Researcher: The target is the ribonuclease VapC: MGEGFLIDTNILIYYLADAMPEEELPKVEEILRKSFNVSIITKIEFLGWKGHTLEGFEKSKELISFAHVIPLTDEIADIAIELRRKVKVKLPDAVIAATALRHNLTLVTKNVKDFEKIEGLRIYNPFEKVDKRC

The starting binder is an antibody Fv, numbered sequentially along each chain: VH: EVQLQQSGVELVRAGSSVKMSCKASGYTDIDGATNWVKQRPGQGLEWIGYNEIGTGAATYNEKFKGKTTLTVDKSSNTAYMQLRSLTSEDSAVYFCARFNQRRNSKYKIYWGQGTTLTVSS VL: DIQMTQIPSSLSASLGDRVSISCRASQDVDDFVNWYQQKPDGTIKLLIYFADNLQSGVPSRFSGSGSGTDYSLTISNLEQEDIATYFCQQFDDPPMTFGGGTKLEIK

This is the structural model for those sequences.
């Protein structure tokens, strides 16, 4: 019964570009092996990113093929509705957060500020610098 | 280490065409894209497009579609840019840059030294 | 096309100074911003990628920051070798576009 994770779009892009912090790369790779969950929104954003080359797009399709893609269910939509009424959050982010909340997953993201106001959401930021808190 | 060696200075007449090269050495990775960038004297940088080494596919900035043709020779690991119907507006330094998106490689962008093109009327 | 507005266009500072260069995108570019240095001889190299990641071999006195539409390059403890023109670039939405550049001179 290990901790479950939901991966945000930019983490996948950074991972494929070899732009992840060296210290955190082993943990990110463990997450991808054991708890590779993404929202359907993340799949759309990741594969729909106009910045991909043709080769980059094919590699991205391959990577996402290993993911558990969580659909936008009515239950998730209801949570996202509540979130958007309580805090200022963009629609894609509200769905991603609602997906993590519904399935009790820790959101893996660099964009802590976009999500920090959401009560009950656990966040892992691989880009946070190590300090004495750790 | 990767080096991008661009072809030498070009002095050409208006109305003609020119083809310049960008050869990668010290690098056997067939993946990635060679980007081309224009810099007019004393001015900023303008993206022309890129050519994917593996597939040969080219993607262009709309501003340059009628002006440029991007090709690649995989066997020599060399990218080419042809400019046609040259005018004085085409006088510039042209850079190539190689972007690499391979998993497990460090994120790296390598720049060539630039090719100076002067178009005479 | 995403417009990258870079300020200032030129900058004069003393050795040891700390300077910052600003780049504003016409829309949110999700940290897909690189910073480049062009030396007086025309050579270009990458300094910062994905807004705030320092390229290997670049001195730690260079740093990047920002998010959304607003990005900065900061150079601390200026050295003579830092005389160059600096460019930001977005790669979120093609065509890839550059800021107008900042020419740094040291007095």
């Amino acid at each position: 019964m290990g901790e479950g994770f939901l991966i945000d779009t930019n983490i996948l892009i950074y991972y494929l570009a070899d732009a992840m912090p060296e210290e955190e790369l082993p943990k990110v790779e463990e997450i991808l092996r054991k708890s590779f969950n993404v929202s359907i929104i993340t799949k759309i954003e990741f594969l729909g990113w106009k910045g991909h080359t043709l080769e980059g797009f094919e590699k991205s399709k391959e990577l996402i093929s290993f993911a558990h893609v969580i659909p936008l269910t009515d239950e998730i939509a209801d949570i996202a509705i509540e979130l958007r009424r309580k805090v200022k959050v963009k629609l894609p982010d509200a769905v991603i957060a609602a997906t993590a909340l519904r399935h009790n997953l820790t959101l893996v993201t660099k964009n802590v500020k976009d999500f920090e106001k959401i009560e009950g959401l656990r966040i892992y930021n691989p880009f946070e610098k190590v300090d004495k808190r750790c | 280490e990767v080096q991008l060696q661009q072809s030498g200075v070009e002095l050409v007449r208006a109305g003609s065409s020119v083809k310049m090269s960008c050869k990668a050495s010290g690098y056997t990775d067939i993946d990635g894209a060679t980007n081309w960038v224009k810099q007019r004297p004393g001015q900023g940088l303008e993206w022309i497009g890129y050519n994917e080494i593996g597939t040969g596919a080219a993607t262009y900035n709309e501003k340059f579609k009628g002006k440029t043709t991007l090709t690649v020779d995989k066997s020599s690991n060399t990218a080419y840019m042809q400019l046609r119907s040259l005018t004085s507006e085409d006088s510039a330094v042209y850079f190539c840059a190689r972007f690499n998106q391979r998993r497990n490689s460090k994120y790296k962008i390598y720049w060539g030294q630039g090719t100076t093109l002067t178009v005479s009327s | 096309d995403i417009q990258m507005t870079q300020i200032p266009s030129s900058l004069s500072a003393s050795l040891g100074d700390r300077v910052s260069i600003s780049c504003r995108a016409s829309q949110d570019v999700d940290d897909f911003v690189n910073w480049y240095q062009q030396k007086p001889d025309g050579t270009i190299k990458l300094l910062i990628y994905f807004a705030d990641n320092l390229q290997s071999g670049v001195p730690s006195r260079f740093s990047g920051s920002g998010s959304g539409t607003d990005y900065s390059l900061t150079i601390s403890n200026l050295e003579q070798e830092d005389i160059a023109t600096y460019f930001c670039q977005q790669f979120d939405d093609p065509p890839m576009t550059f800021g107008g550049g900042t020419k740094l001179e040291i007095k």

How does it sit?

Modeller: All the structures and outcomes here are computed, and none is measured. The light chain lays F32, Y49, F50 and F91 against a patch formed by target I13, Y14, A19 and W49, while its aspartates pair with target K50, K90 and K110. Heavy-chain Y50 and E52 meet the target around T53 and L54, and heavy-chain CDR-H3 reaches target Y15, A17, E22 and E29.

Researcher: The first step is light-chain P94→Y, in CDR-L3, where the proline rests against target K50. What happens?

Modeller: Predicted affinity is far lower, and the model cannot place the binder reliably. Proline may hold this loop in shape, or tyrosine may be too large for the space.

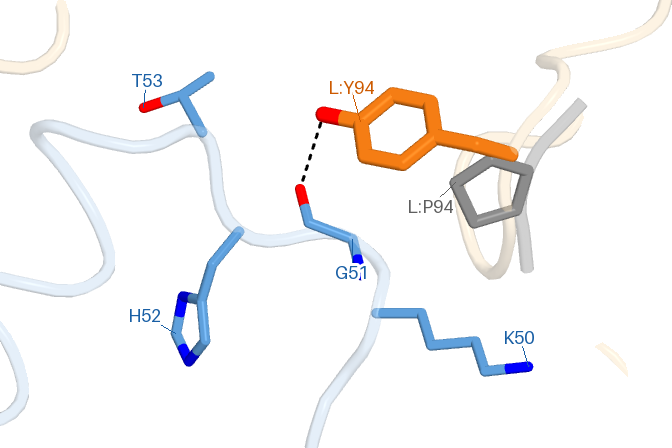
Light-chain P94→Y near target K50, G51, H52 and T53, with the old side chain gray, the new one orange and target residues blue. In every panel, a dashed line is a polar contact in that particular model; a bond that most other predictions lack is treated as absent in the text.

Researcher: What about heavy-chain R103→N in CDR-H3? The arginine hydrogen-bonds to target Y15 and forms a salt bridge with target E29.

Modeller: Predicted affinity is essentially unchanged, so the baseline, the best design so far, stays. Asparagine only grazes target D18, which suggests that the arginine's contacts add little at this stage.

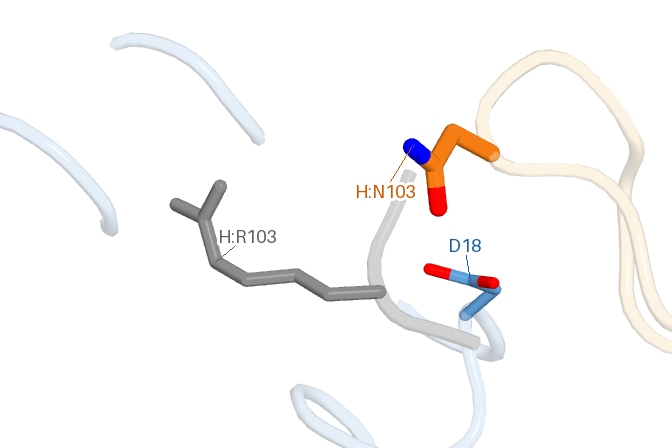
Heavy-chain R103→N beside target D18, with the old binder overlaid on the new pose.

Researcher: In the same loop, heavy-chain S105 just brushes target D18. How does S105→K fare?

Modeller: It is a poorer predicted binder. The lysine only skims target D18, E22 and L25, and neighbouring heavy-chain K106 loses its salt bridge to target E22. The longer side chain probably disturbs the loop without finding a firm partner.

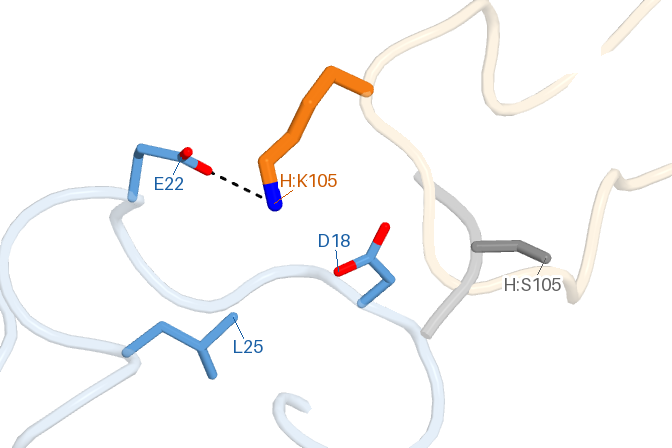
Heavy-chain S105→K with target D18, E22 and L25, the old binder superposed on the new pose.

Researcher: Now heavy-chain E52→Y together with R103→V. E52, in CDR-H2, lies against target T53 and L54 and hydrogen-bonds to the backbone of L54 and E55, although it is near E55's negative charge. R103 still contacts target Y15 and E29.

Modeller: The pair is predicted to destabilize the complex severely, leaving no trustworthy pose. Since position 103 tolerates asparagine, I suspect the loss of the glutamate's hydrogen bonds, but neither substitution is tested alone.

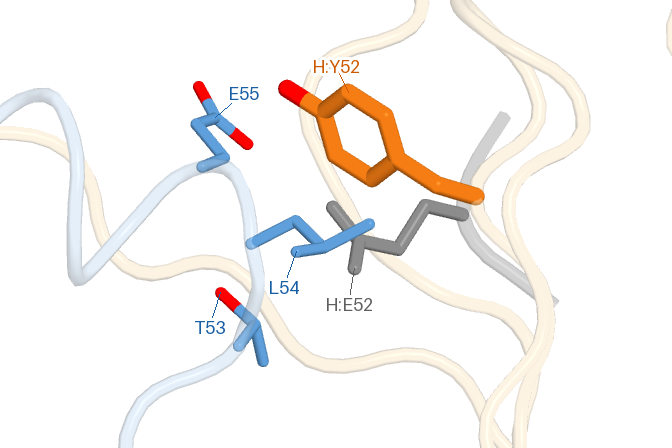
Heavy-chain E52→Y next to target T53, L54 and E55.

Researcher: Light-chain D92, in CDR-L3, hydrogen-bonds to target W49 through both backbone and side chain. What does D92→N do?

Modeller: It makes no real predicted difference and is not kept. Asparagine preserves those bonds, so the position seems to need hydrogen bonding more than charge. Elsewhere, heavy-chain R103 loses its salt bridge to target E29.

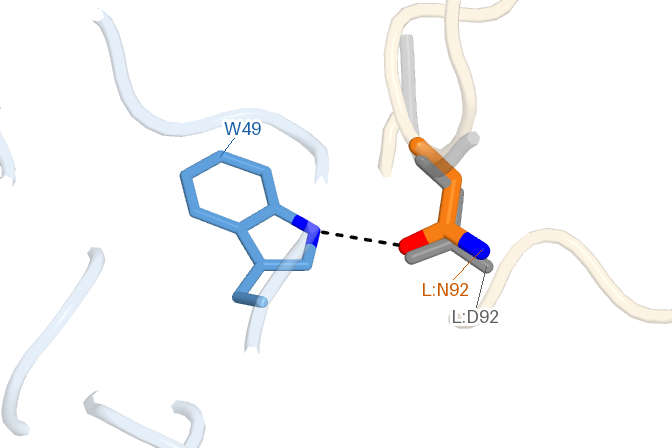
Light-chain D92→N beside target W49.

Researcher: Its neighbour, light-chain D93, has a salt bridge to target K50. And with D93→E?

Modeller: That is a predicted gain, and it becomes the baseline. Glutamate keeps the salt bridge and also lies along the lysine, plausibly thanks to its extra methylene. Light-chain D92 adds a backbone hydrogen bond to target G51, and heavy-chain K108 engages target D18, while heavy-chain R103 and Y107 let go of target E29 and A17. The benefit may therefore not be wholly local.

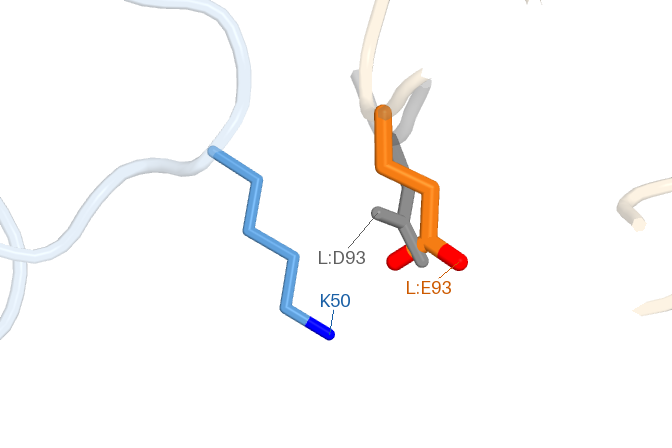
Light-chain D93→E with target K50.

Researcher: On this baseline, heavy-chain K106 in CDR-H3 has no lasting contact with the target. What comes of K106→G?

Modeller: Predicted affinity is higher, so the glycine is carried forward. Its backbone hydrogen-bonds to target D18. Heavy-chain Y107 regains target A17 and makes its own backbone bond to D18, while heavy-chain K108 gives up that aspartate. Glycine's flexibility probably lets the loop wrap its main chain around D18.

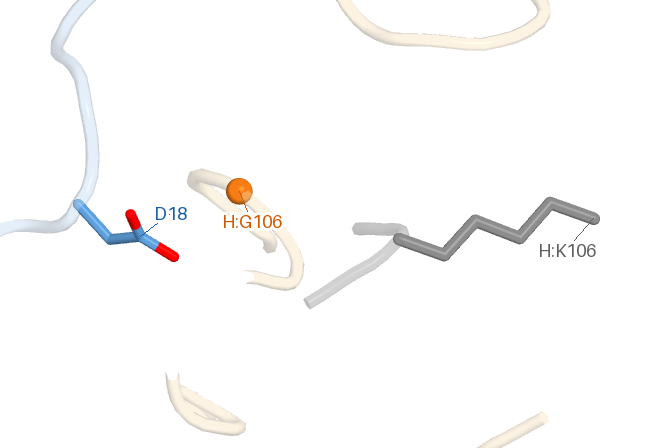
Heavy-chain K106→G at target D18, with the old binder overlaid on the new pose.

Researcher: Light-chain M96, in CDR-L3, also has no persistent target contact. How about M96→F?

Modeller: The result is a much poorer predicted binder. The ring does reach target G51, but light-chain D92 loses its backbone bond to that glycine. The rigid bulk likely pushes the two loops out of register.

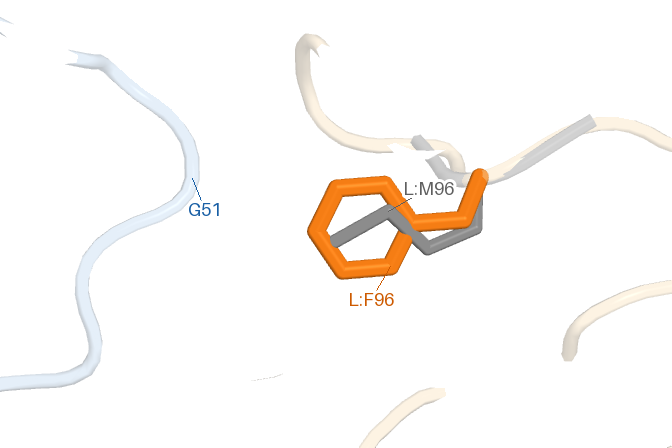
Light-chain M96→F near target G51.

Researcher: Heavy-chain S105 now hydrogen-bonds to target D18 through its backbone. What does S105→Y give?

Modeller: A large predicted loss. Tyrosine settles against target W49 and H52, and heavy-chain N104 and G106 lose their backbone bonds to target D18. As with lysine, a big side chain here seems to pull the loop out of position.

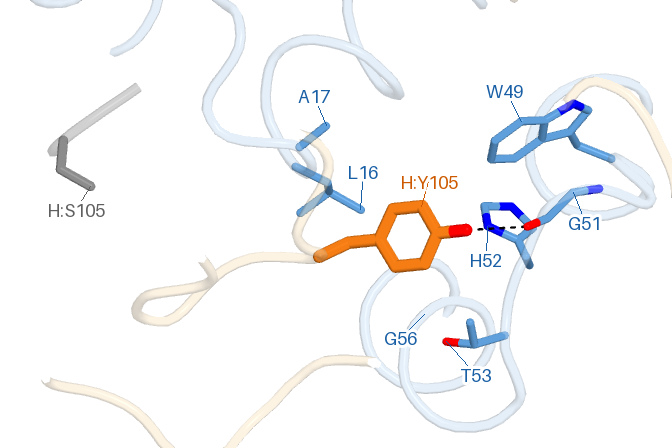
Heavy-chain S105→Y among target L16, A17, W49, G51, H52, T53 and G56, the old binder superposed on the new pose.

Researcher: Heavy-chain Y50, in CDR-H2, leans on target T53. Suppose we take Y50→N?

Modeller: Predicted affinity is lower. Asparagine hardly reaches the threonine, and a new contact between heavy-chain R103 and target Y15 does not compensate. The ring's broad surface is probably what is missed.

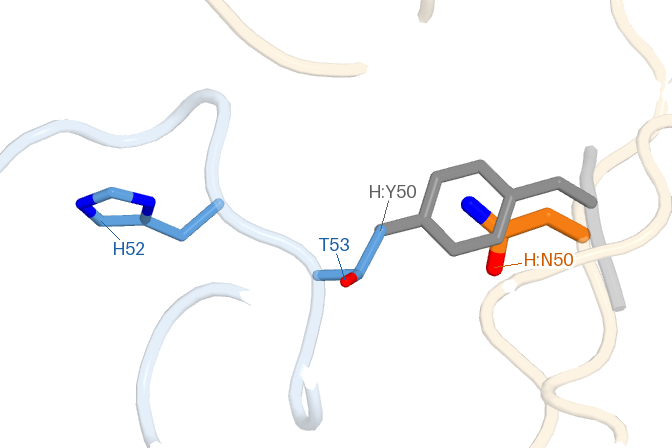
Heavy-chain Y50→N by target H52 and T53.

Researcher: Next are light-chain F32→W and F50→L together. F32, in CDR-L1, touches target I13 and W49, and F50, in CDR-L2, covers target I13, Y14, A17 and A19.

Modeller: They make a far poorer predicted binder, with no dependable placement on the target. Tryptophan might crowd the patch, or leucine might underfill it. The two effects cannot be separated.

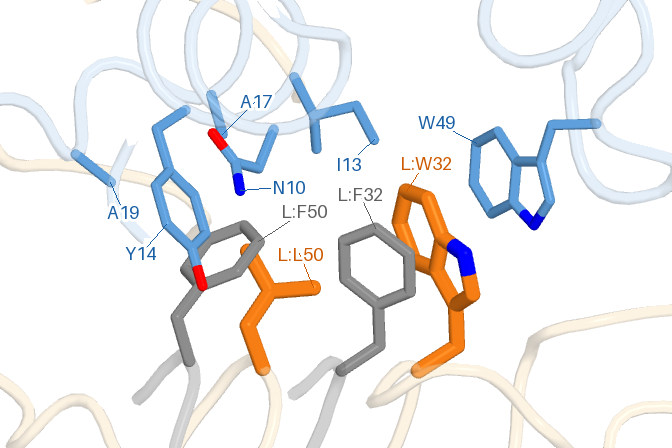
Light-chain F32→W and F50→L with target N10, I13, Y14, A17, A19 and W49.

Researcher: What about heavy-chain F99→R with N104→G, both in CDR-H3? F99 makes no stable target contact, and the backbone of N104 hydrogen-bonds to target D18.

Modeller: This pair is predicted to stabilize the complex, and both join the baseline. Arginine reaches target A17, glycine retains the bond to D18, and heavy-chain R103 gains a hydrogen bond to the backbone of target Y15. Longer reach or an easier turn could explain it, so neither substitution gets sole credit.

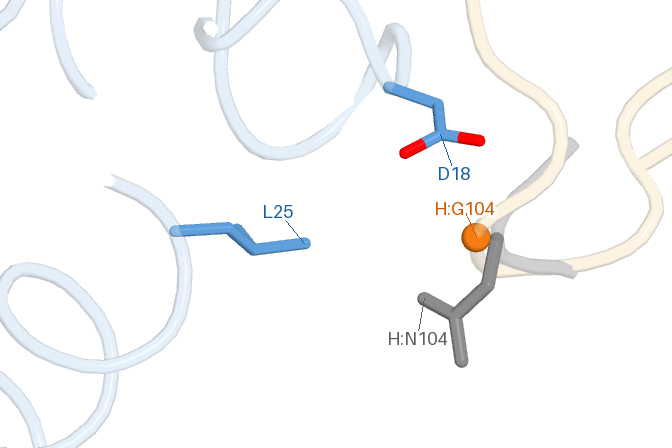
Heavy-chain N104→G with target D18 and L25.

Researcher: Heavy-chain R103 now has that bond to target Y15 and a salt bridge to target D18, which the backbone of heavy-chain G106 also binds. How do R103→Y and G106→A fare together?

Modeller: Predicted affinity is much lower. Both new residues merely brush D18, and heavy-chain S105 loses its bond there. Light-chain D30 and F50 also lose target N10 and I13. Alanine may hinder the turn, or the arginine may matter more in the reshaped loop than it did earlier.

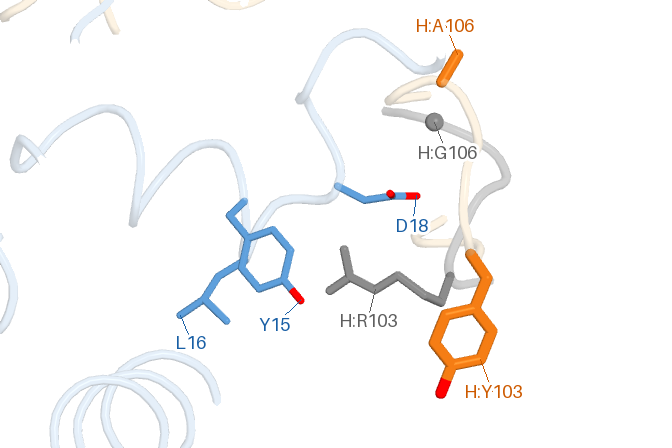
Heavy-chain R103→Y and G106→A near target Y15, L16 and D18.

Researcher: Light-chain N53, in CDR-L2, lightly touches target K110 and F127. What does N53→M do?

Modeller: It is a better predicted binder and is kept. Methionine nestles against target Y14, K110 and F127. A flexible nonpolar side chain likely suits the aromatic rings and the lysine's hydrocarbon stem better than a short amide.

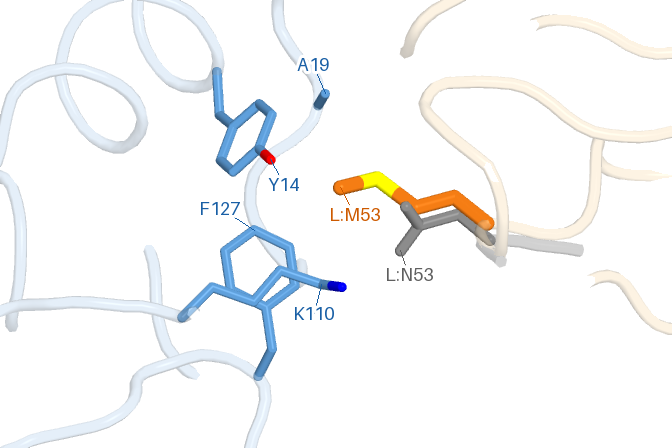
Light-chain N53→M with target Y14, A19, K110 and F127.

Researcher: Which design is best overall?

Modeller: The one carrying light-chain D93→E and N53→M with heavy-chain K106→G, F99→R and N104→G. Its predicted affinity is far higher than at the start, and its interface is modelled confidently.

Its sequence is: VH: EVQLQQSGVELVRAGSSVKMSCKASGYTDIDGATNWVKQRPGQGLEWIGYNEIGTGAATYNEKFKGKTTLTVDKSSNTAYMQLRSLTSEDSAVYFCARRNQRRGSGYKIYWGQGTTLTVSS VL: DIQMTQIPSSLSASLGDRVSISCRASQDVDDFVNWYQQKPDGTIKLLIYFADMLQSGVPSRFSGSGSGTDYSLTISNLEQEDIATYFCQQFDEPPMTFGGGTKLEIK

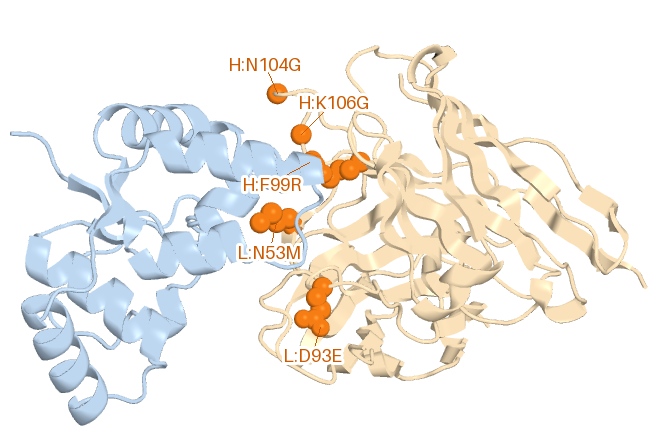
The whole final complex, with the target pale blue, the binder pale orange and side chains that differ from the start as orange spheres.

Researcher: So what does this target want from a binder?

Modeller: The predictions favor nonpolar cover for target I13, Y14, A19, W49 and F127, supplied by light-chain F32, F50, F91 and M53. Target K50 suits glutamate at light-chain 93, beside a hydrogen-bonding residue at 92 and proline at 94. Around target T53 and L54, they favor keeping heavy-chain Y50 and probably E52. Target D18 is best met by backbone hydrogen bonds from small residues at heavy-chain 104 to 106, with arginines at 99 and 103 alongside, though their separate contributions are uncertain.

They argue against long or bulky side chains at heavy-chain 105, aromatic rings at light-chain 94 and 96, shrinking heavy-chain Y50, and new contacts that cost the backbone bonds to target D18 or G51.